Residue replacements in an antibody Fv modelled against a DUF7352 domain-containing protein

The target is a DUF7352 domain-containing protein from Pseudomonadota.

Target sequence: MKTIWKYTLQPDIILEMPAGAEVLSVREQGDEINMWALVDPNAEKEERRFMGFGTGHDVPSAMFKKFIGTAHLQGGSLVFHVFETYL

Starting Fv, numbered sequentially along each chain: VH: EVQLVESGGGLVQPGGSLRLSCAASGFTLSKYSMHWVRQAPGKGLEWVASIIARFGLTSYADSVKGRFTISADTSKNTAYLQMNSLRAEDTAVYYCARFPKPRLLSSGELVVEGDYWGQGTLVTVSS VL: DIQMTQSPSSLSASVGDRVTITCRASQSGFNDVAWYQQKPGKAPKLLIYSAKNLQSGVPSRFSGSRSGTDFTLTISSLQPEDFATYYCQQHSVVVSTFGQGTKVEIK

The two are predicted to dock like this:
């Protein structure tokens, strides 16, 4: 049986997640950026790393495993792009 | 035991150059964001530059862009700050630091890989 | 790009007083906020990480809070060893900014 868990993100954070967790979305809620994932609560835990960058930052694309989504703070005036990265 | 040790500070004339070193032990430097932070005599902390060596990701404060270069030698577990075109306002104690890195446990508890700072190395830019 | 405006720049207080230091971020951001204590001749020491989480080994009289872009460090009952300068810090993946510092003097 799978369920949906919420993870509050930080700009460079390691999450303990059930193995095989499927990231569904990322979205701002108030002053936080939250990520939802479909998980098997009984799966063994693994570490996954997530980073957020503002628009216009120079970043090496090779560090990213997957783009997760874009979140908007302060009514859309601040834009952050969330990626899963290698550990 | 995690340890950061800075070296390479000294007296230099304006326009000169110095290279600072930050030798790390007790952790793999290239996996972390490593930072240089300086503090002029009697003044506050000023962030200078950072590197995540594993990803080749660097960043600089506007006050040092074009003059300072941060780098790392992962085989020596050491970060460097090459300082060129030095000015009197660059006079400071330079710290090497690793900032707190949060980890969200499966329990929902937020924990941290703690911060570490070296002892600092003094750079004096004076005629 | 985010500036941290810290206040007050200095304060004097008696042992046992409640002390509050504030930082205001110039904009709401996806940033990690920390508080540090620095004593003369020493490197800074982490007190609070992620705005409100107490670092291991730090006395429970220290606490942090956040309201929007306002961040607060509170010392519930000032002790003689709390004479120091305090800094707030925000950082993203590789960029960081410190507040100007607050010097706390014990009367």
């Amino acid at each position: 049986m799978k369920t949906i868990w919420k993870y509050t993100l930080q700009p460079d954070i390691i999450l303990e997640m059930p193995a095989g967790a499927e990231v569904l979305s990322v979205r701002e809620q108030g002053d936080e950026i939250n990520m939802w994932a479909l998980v098997d609560p009984n799966a063994e835990k693994e570490e996954r790393r997530f980073m957020g960058f503002g628009t216009g930052h120079d970043v090496p694309s090779a560090m990213f495993k997957k783009f997760i989504g874009t979140a908007h703070l302060q009514g859309g005036s601040l834009v952050f792009h969330v990626f899963e990265t290698y550990l | 035991e995690v340890q950061l040790v800075e070296s390479g500070g000294g007296l230099v004339q304006p326009g000169g150059s110095l290279r600072l070193s930050c030798a790390a032990s007790g952790f793999t430097l290239s996996k972390y964001s490593m930072h240089w932070v300086r503090q002029a005599p009697g003044k506050g902390l000023e962030w200078v530059a950072s590197i995540i060596a594993r990803f080749g990701l660097t960043s600089y404060a506007d006050s040092v862009k074009g003059r300072f270069t941060i780098s790392a030698d992962t085989s020596k577990n050491t970060a460097y700050l090459q300082m060129n075109s030095l000015r009197a306002e660059d006079t400071a104690v330079y710290y090497c630091a690793r900032f707190p890195k949060p980890r969200l446990l499966s329990s929902g508890e937020l924990v941290v890989e703690g911060d570490y700072w070296g002892q600092g190395t003094l750079v004096t830019v004076s005629s | 790009d985010i500036q941290m405006t810290q206040s007050p720049s200095s304060l004097s207080a008696s042992v046992g007083d409640r002390v509050t230091i504030t930082c205001r971020a110039s904009q709401s951001g996806f940033n990690d906020v920390a508080w540090y204590q620095q004593k003369p001749g020493k490197a800074p020491k982490l007190l609070i990480y992620s705005a409100k989480n107490l670092q291991s080994g730090v006395p429970s009289r220290f606490s942090g809070s956040r309201s929007g872009t306002d961040f607060t460090l509170t010392i519930s009952s000032l002790q003689p060893e709390d004479f120091a300068t305090y800094y707030c810090q925000q950082h993203s993946v590789v960029v960081s900014t410190f507040g100007q510092g607050t010097k706390v003097e014990i009367k």

All structures, and all judgments of whether a replacement strengthens, weakens or preserves binding, are computed rather than measured.

The first step puts phenylalanine in place of heavy Leu57 (CDR-H2) and tryptophan in place of light Phe30 (CDR-L1). The leucine rests on target Phe53, Val59, Pro60 and Met63, and light Phe30 lies against target Leu9, Gln10, Pro11, Ile33, Gly52 and Phe80. The modelled interface is plausibly more stable afterwards, and this variant becomes the baseline. Heavy Phe57 settles along the target loop from Asp58 to Pro60, while light Trp30 keeps its predecessor's partners. The larger rings may cover these mostly nonpolar surfaces better, though neither can be credited alone.

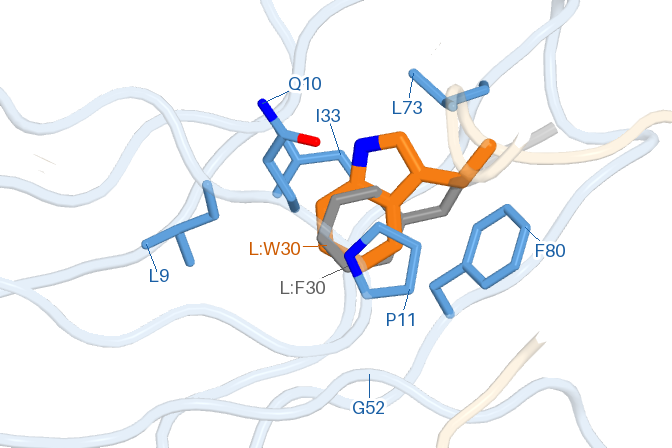
Tryptophan in place of light Phe30 near target Leu9, Pro11, Ile33 and Phe80, with the old side chain gray, the new one orange and target residues blue. These views use one predicted model apiece and draw its polar contacts as dashes; a bond that most other predictions lack is treated as absent in the text.

Arginine in place of light Ser28 comes next, with aspartate in place of light Asn31. The serine grazes target Gln74, Leu78 and Phe80, and the asparagine grazes target Gln10 and Pro11. The complex shows essentially unchanged predicted binding, so the baseline stays. Light Arg28 forms a salt bridge with target Asp31, and the new aspartate only brushes Gln10. The ion pair may do little more than repay the cost of shedding water.

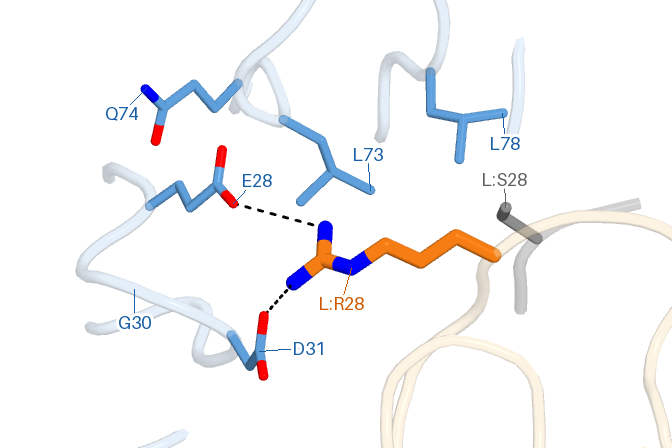
Arginine in place of light Ser28, with target Asp31, Gln74 and Leu78.

In CDR-H3, proline is tried in place of heavy Leu104 and histidine in place of heavy Leu110. Leu104 forms backbone hydrogen bonds with target Ile14 and Glu16 and contacts Leu15, while Leu110 lightly touches target Gln10 and Ile13. Predicted affinity stands far below that of the baseline, and the pair is discarded. Pro104 contacts target Ile13 and Leu15 but loses the backbone bonds, and His110 has no lasting contact. Proline lacks an amide hydrogen, so broken pairing with the target strand is a likely cause, although the histidine may contribute.

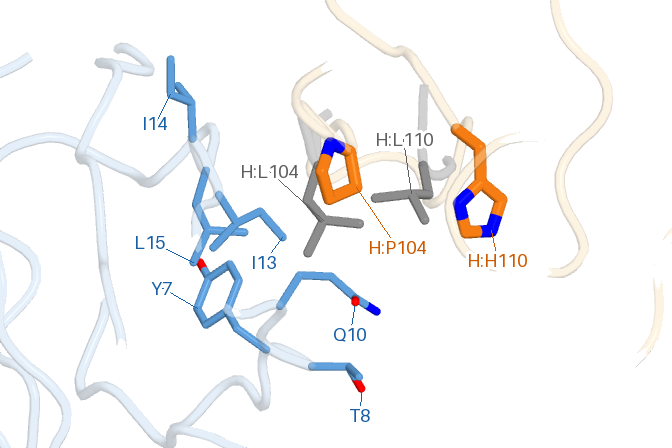
Proline in place of heavy Leu104 and histidine in place of heavy Leu110, with target Gln10, Ile13, Ile14 and Leu15.

Another step puts asparagine in place of both heavy Arg103 and light Asp32. The arginine lies on target Ile14 and forms salt bridges with Glu16 and Glu47, and the aspartate rests on target Pro11. Against the baseline, these replacements are predicted to leave a far poorer binder, and they are dropped. The asparagines retain the Ile14 and Pro11 contacts, but the salt bridges vanish. A short, neutral side chain at heavy 103 probably cannot satisfy this acidic patch.

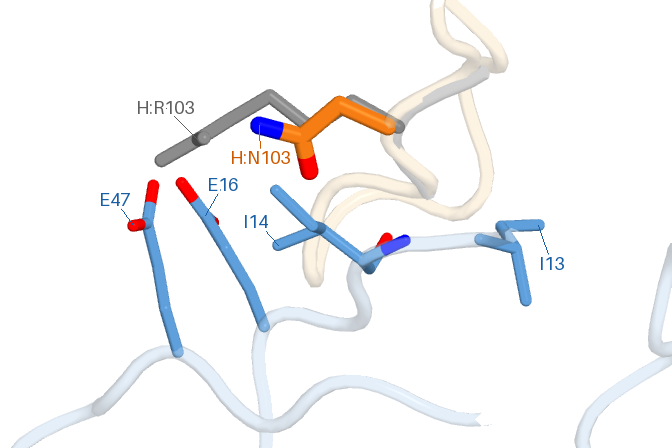
Asparagine in place of heavy Arg103, with target Ile14, Glu16 and Glu47.

Leucine in place of heavy Lys101 is then paired with alanine in place of heavy Ser106. The lysine contacts target Ile14 and the similarly charged Arg49, while the serine touches target Lys45 and hydrogen-bonds through its backbone to Glu16. This variant's computed binding is stronger than the baseline's, and it becomes the new baseline. Leu101 lies against target Asp12, Ile14 and Arg49, and Ala106 preserves the serine's contacts. Relief of charge repulsion is a reasonable explanation, though the two replacements are not tested apart.

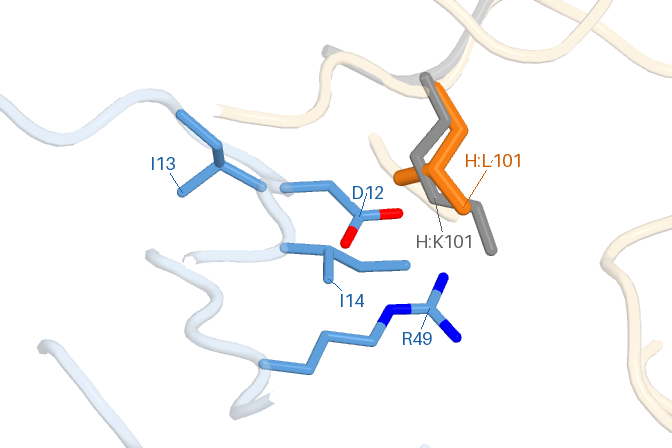
Leucine in place of heavy Lys101, with target Asp12, Ile14 and Arg49.

The following step puts histidine in place of that heavy Leu101, and glycine in place of light Ser50 (CDR-L2), which hydrogen-bonds to target Gln10. The predicted interface is plausibly less stable, and neither is kept. His101 retains the leucine's partners and adds a hydrogen bond to target Asp12, whereas Gly50 loses hold of the target. The missing serine bond, or a more polar group against Ile14, may outweigh the new bond.

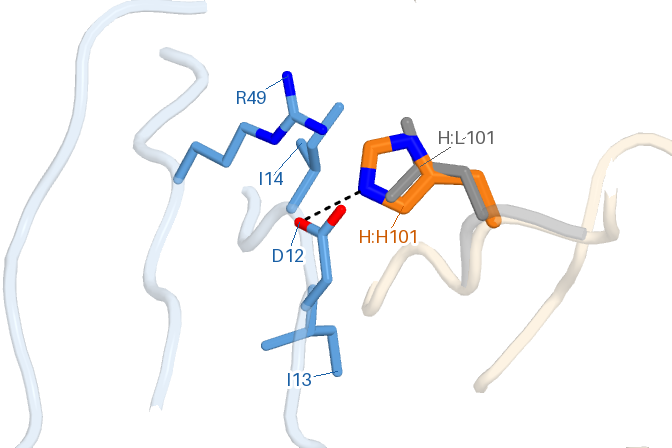
Histidine in place of heavy Leu101, with target Asp12, Ile14 and Arg49.

Tyrosine in place of heavy Phe57 is combined with isoleucine in place of light Val94 (CDR-L3). Both outgoing residues touch target Pro60, and the phenylalanine also touches Asp58 and Val59. Modelled binding is about unchanged, and the baseline holds. Tyr57 shifts to hydrogen-bond with target Ser61 and Ala62, while Ile94 takes over the stretch from Asp58 to Pro60. Contacts appear largely to be redistributed.

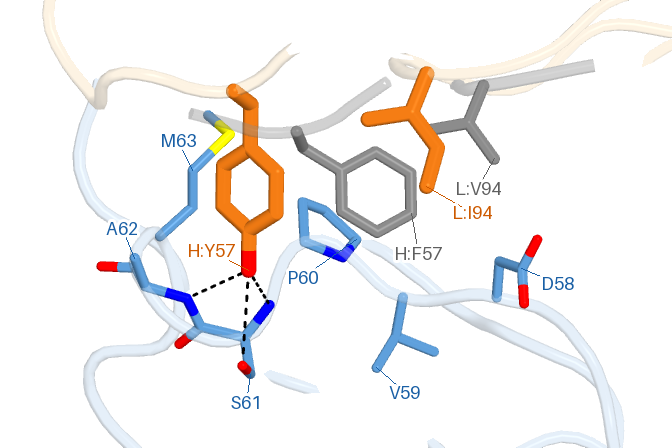
Tyrosine in place of heavy Phe57 and isoleucine in place of light Val94, with target Asp58 through Met63.

Next come tyrosine in place of heavy Leu104, which pairs with the target strand and contacts Leu15, and proline in place of light Gly29, which grazes target Leu78. Computed affinity falls below that of the baseline, so both are set aside. Tyr104 keeps the backbone bonds and touches target Ile13 and Leu15, while Pro29 has no steady partner. The contacts do not clearly explain the loss; the ring may fit poorly, or proline may strain CDR-L1.

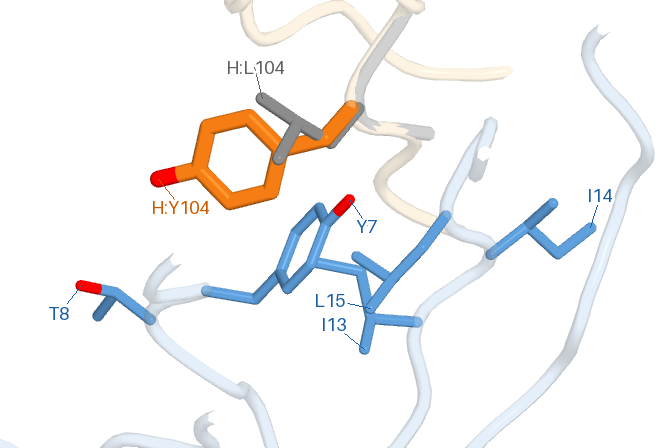
Tyrosine in place of heavy Leu104, with target Tyr7, Ile13, Ile14 and Leu15.

A further step puts asparagine in place of light Asp32, beside target Pro11, and proline in place of light Val93, which sits on target Met51 and Phe53. The result is predicted to be about as good a binder as the baseline, which remains. Asn32 still meets Pro11, and Pro93 keeps both partners and adds target Asp12. Proline seems an adequate nonpolar substitute here.

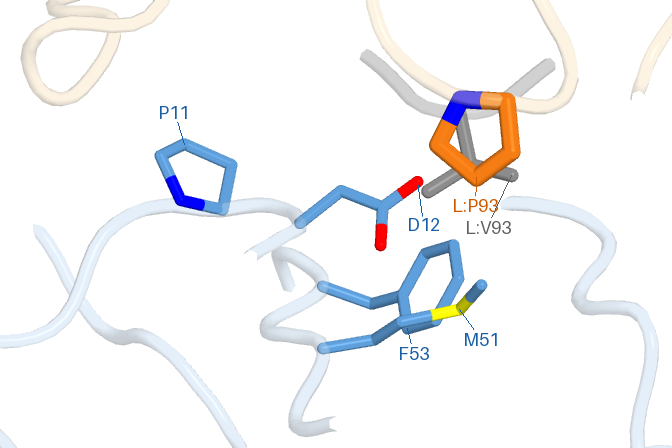
Proline in place of light Val93, with target Asp12, Met51 and Phe53.

Asparagine in place of light Asp32, against target Pro11, is also tried with lysine in place of heavy Arg54, which hydrogen-bonds to the backbone of target Leu87. Predicted binding is on par with the baseline, and neither is adopted. Asn32 keeps its contact, while Lys54 merely skims Leu87, suggesting that this hydrogen bond matters little. With Asn32 tolerated again, the earlier large loss points more firmly to removal of heavy Arg103.

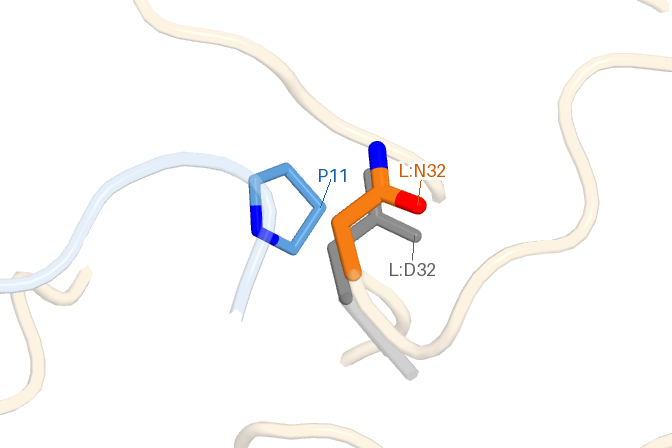
Asparagine in place of light Asp32, with target Pro11.

Glycine in place of heavy Leu110 accompanies phenylalanine in place of light Trp30. The leucine brushes target Gln10 and Ile13, and the tryptophan spans the patch around target Leu9, Pro11, Ile33 and Phe80. In the model the interface is plausibly less stable, and the baseline is retained. Gly110 makes no steady contact, and Phe30 no longer reaches Leu9. Reduced coverage by the ring, a more flexible CDR-H3, or both could be responsible.

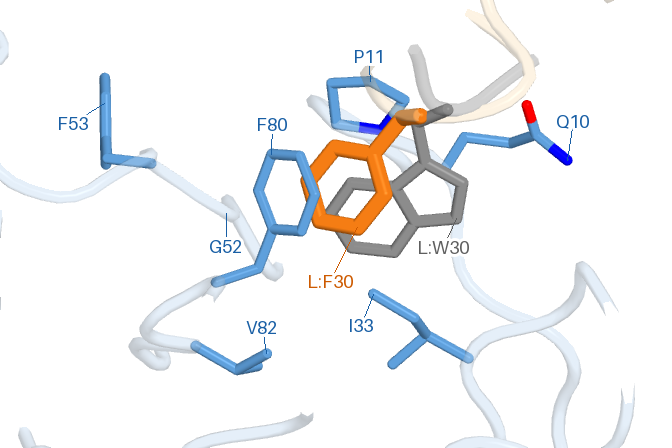
Phenylalanine in place of light Trp30, with target Pro11, Ile33, Gly52 and Phe80.

The light chain then receives glutamine in place of Asn31, which contacts target Gln10, and tryptophan in place of Val93, which contacts target Met51 and Phe53. The complex shows no clear change in computed binding, and the baseline stays. Gln31 only skims target Pro11. Trp93 extends to target Pro60, but heavy Ile52 and light Val94 lose that contact, so the added bulk may simply displace other packing.

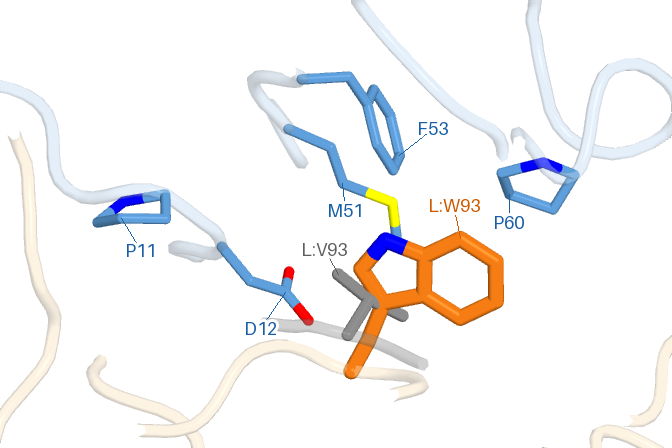
Tryptophan in place of light Val93, with target Met51, Phe53 and Pro60.

Aspartate in place of heavy Lys31 (CDR-H1), which grazes target Arg49, is tested with tyrosine in place of light Trp30, on the patch around target Pro11. Predicted affinity stands level with the baseline, and neither is carried forward. The aspartate forms no lasting contact despite its complementary charge. Tyr30 loses target Gly52 but keeps the other partners, including Leu9, which may be why it suffices.

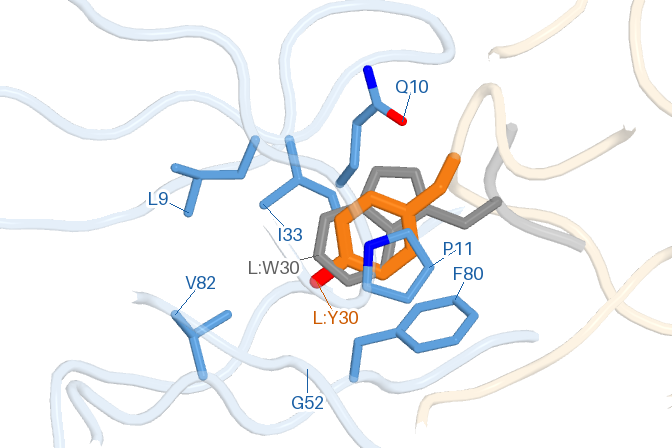
Tyrosine in place of light Trp30, with target Leu9, Pro11, Ile33, Gly52 and Phe80.

Threonine in place of heavy Val111, which has no steady target contact, is paired with proline in place of light Val93, on target Met51 and Phe53. These replacements are expected to leave the binder much as it was, and the baseline holds. Thr111 also stays clear of the target, while Pro93 trades Phe53 for Asp12, apparently an even exchange.

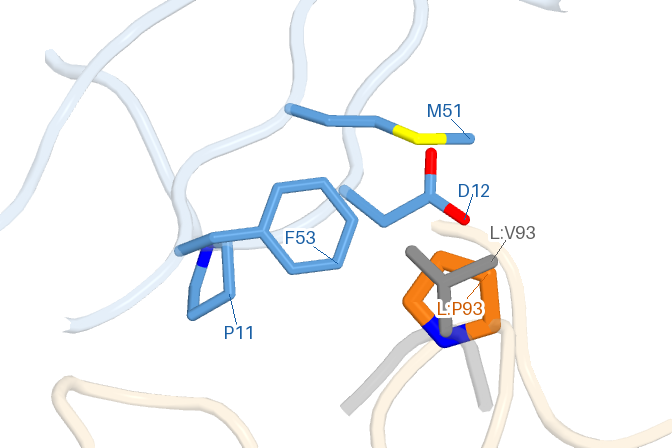
Proline in place of light Val93, with target Pro11, Asp12, Met51 and Phe53.

Tyrosine in place of heavy Phe57, along target Asp58 to Pro60, is tried with asparagine in place of light Ser28, which in this baseline hydrogen-bonds to target Gln74. The variant's modelled binding matches the baseline's, and it is not adopted. Tyr57 rests on target Val59 and Pro60, this time without hydrogen bonds, and Asn28 moves to target Leu78. Either ring seems to serve, and the Gln74 bond appears dispensable.

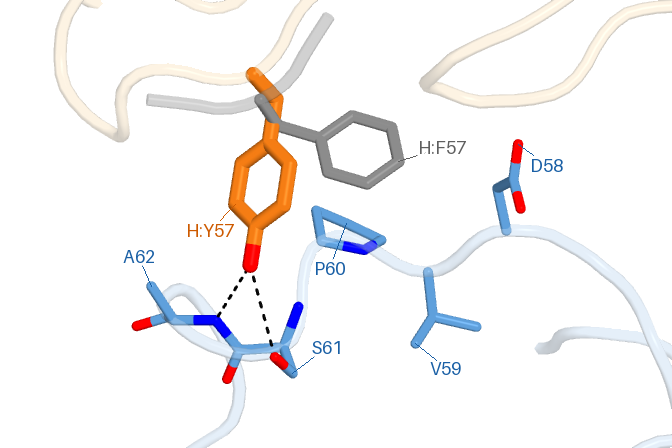
Tyrosine in place of heavy Phe57, with target Asp58, Val59, Pro60 and Ser61.

The best design overall carries heavy Phe57, Leu101 and Ala106 and light Trp30. Its interface is modelled with confidence, and it is predicted to bind far better than the starting Fv.

Final Fv: VH: EVQLVESGGGLVQPGGSLRLSCAASGFTLSKYSMHWVRQAPGKGLEWVASIIARFGFTSYADSVKGRFTISADTSKNTAYLQMNSLRAEDTAVYYCARFPLPRLLASGELVVEGDYWGQGTLVTVSS VL: DIQMTQSPSSLSASVGDRVTITCRASQSGWNDVAWYQQKPGKAPKLLIYSAKNLQSGVPSRFSGSRSGTDFTLTISSLQPEDFATYYCQQHSVVVSTFGQGTKVEIK

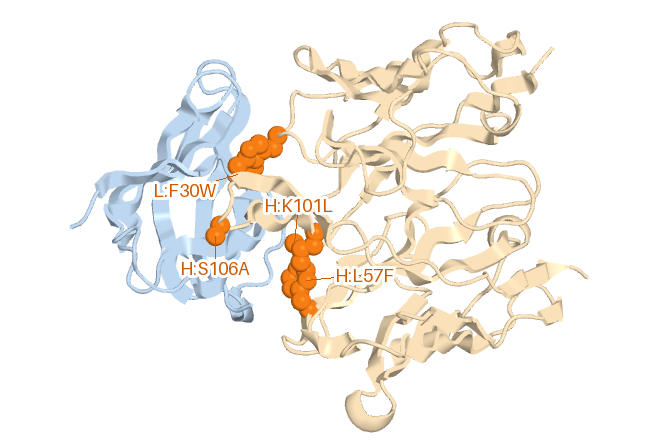
The whole final complex, with the target pale blue, the binder pale orange and side chains that differ from the start as orange spheres.

The predictions favor a CDR-H3 whose backbone pairs with target Ile14 and Glu16 through heavy Pro102, Leu104 and Ala106, with arginine at heavy 103 facing target Glu47 and an uncharged, nonpolar residue at heavy 101 beside target Ile14 and Arg49. They also favor tryptophan or tyrosine at light 30 for the patch around target Pro11, an aromatic ring at heavy 57 against target Pro60, and a nonpolar residue of almost any tested size at light 93.

The clearest things to avoid are proline at heavy 104 and loss of the charge at heavy 103. Tyrosine at heavy 104 and replacement of heavy Leu110 or light Gly29 or Ser50 also warrant caution, though each is tested only alongside another change. New salt bridges and side-chain hydrogen bonds bring no predicted gain in these steps.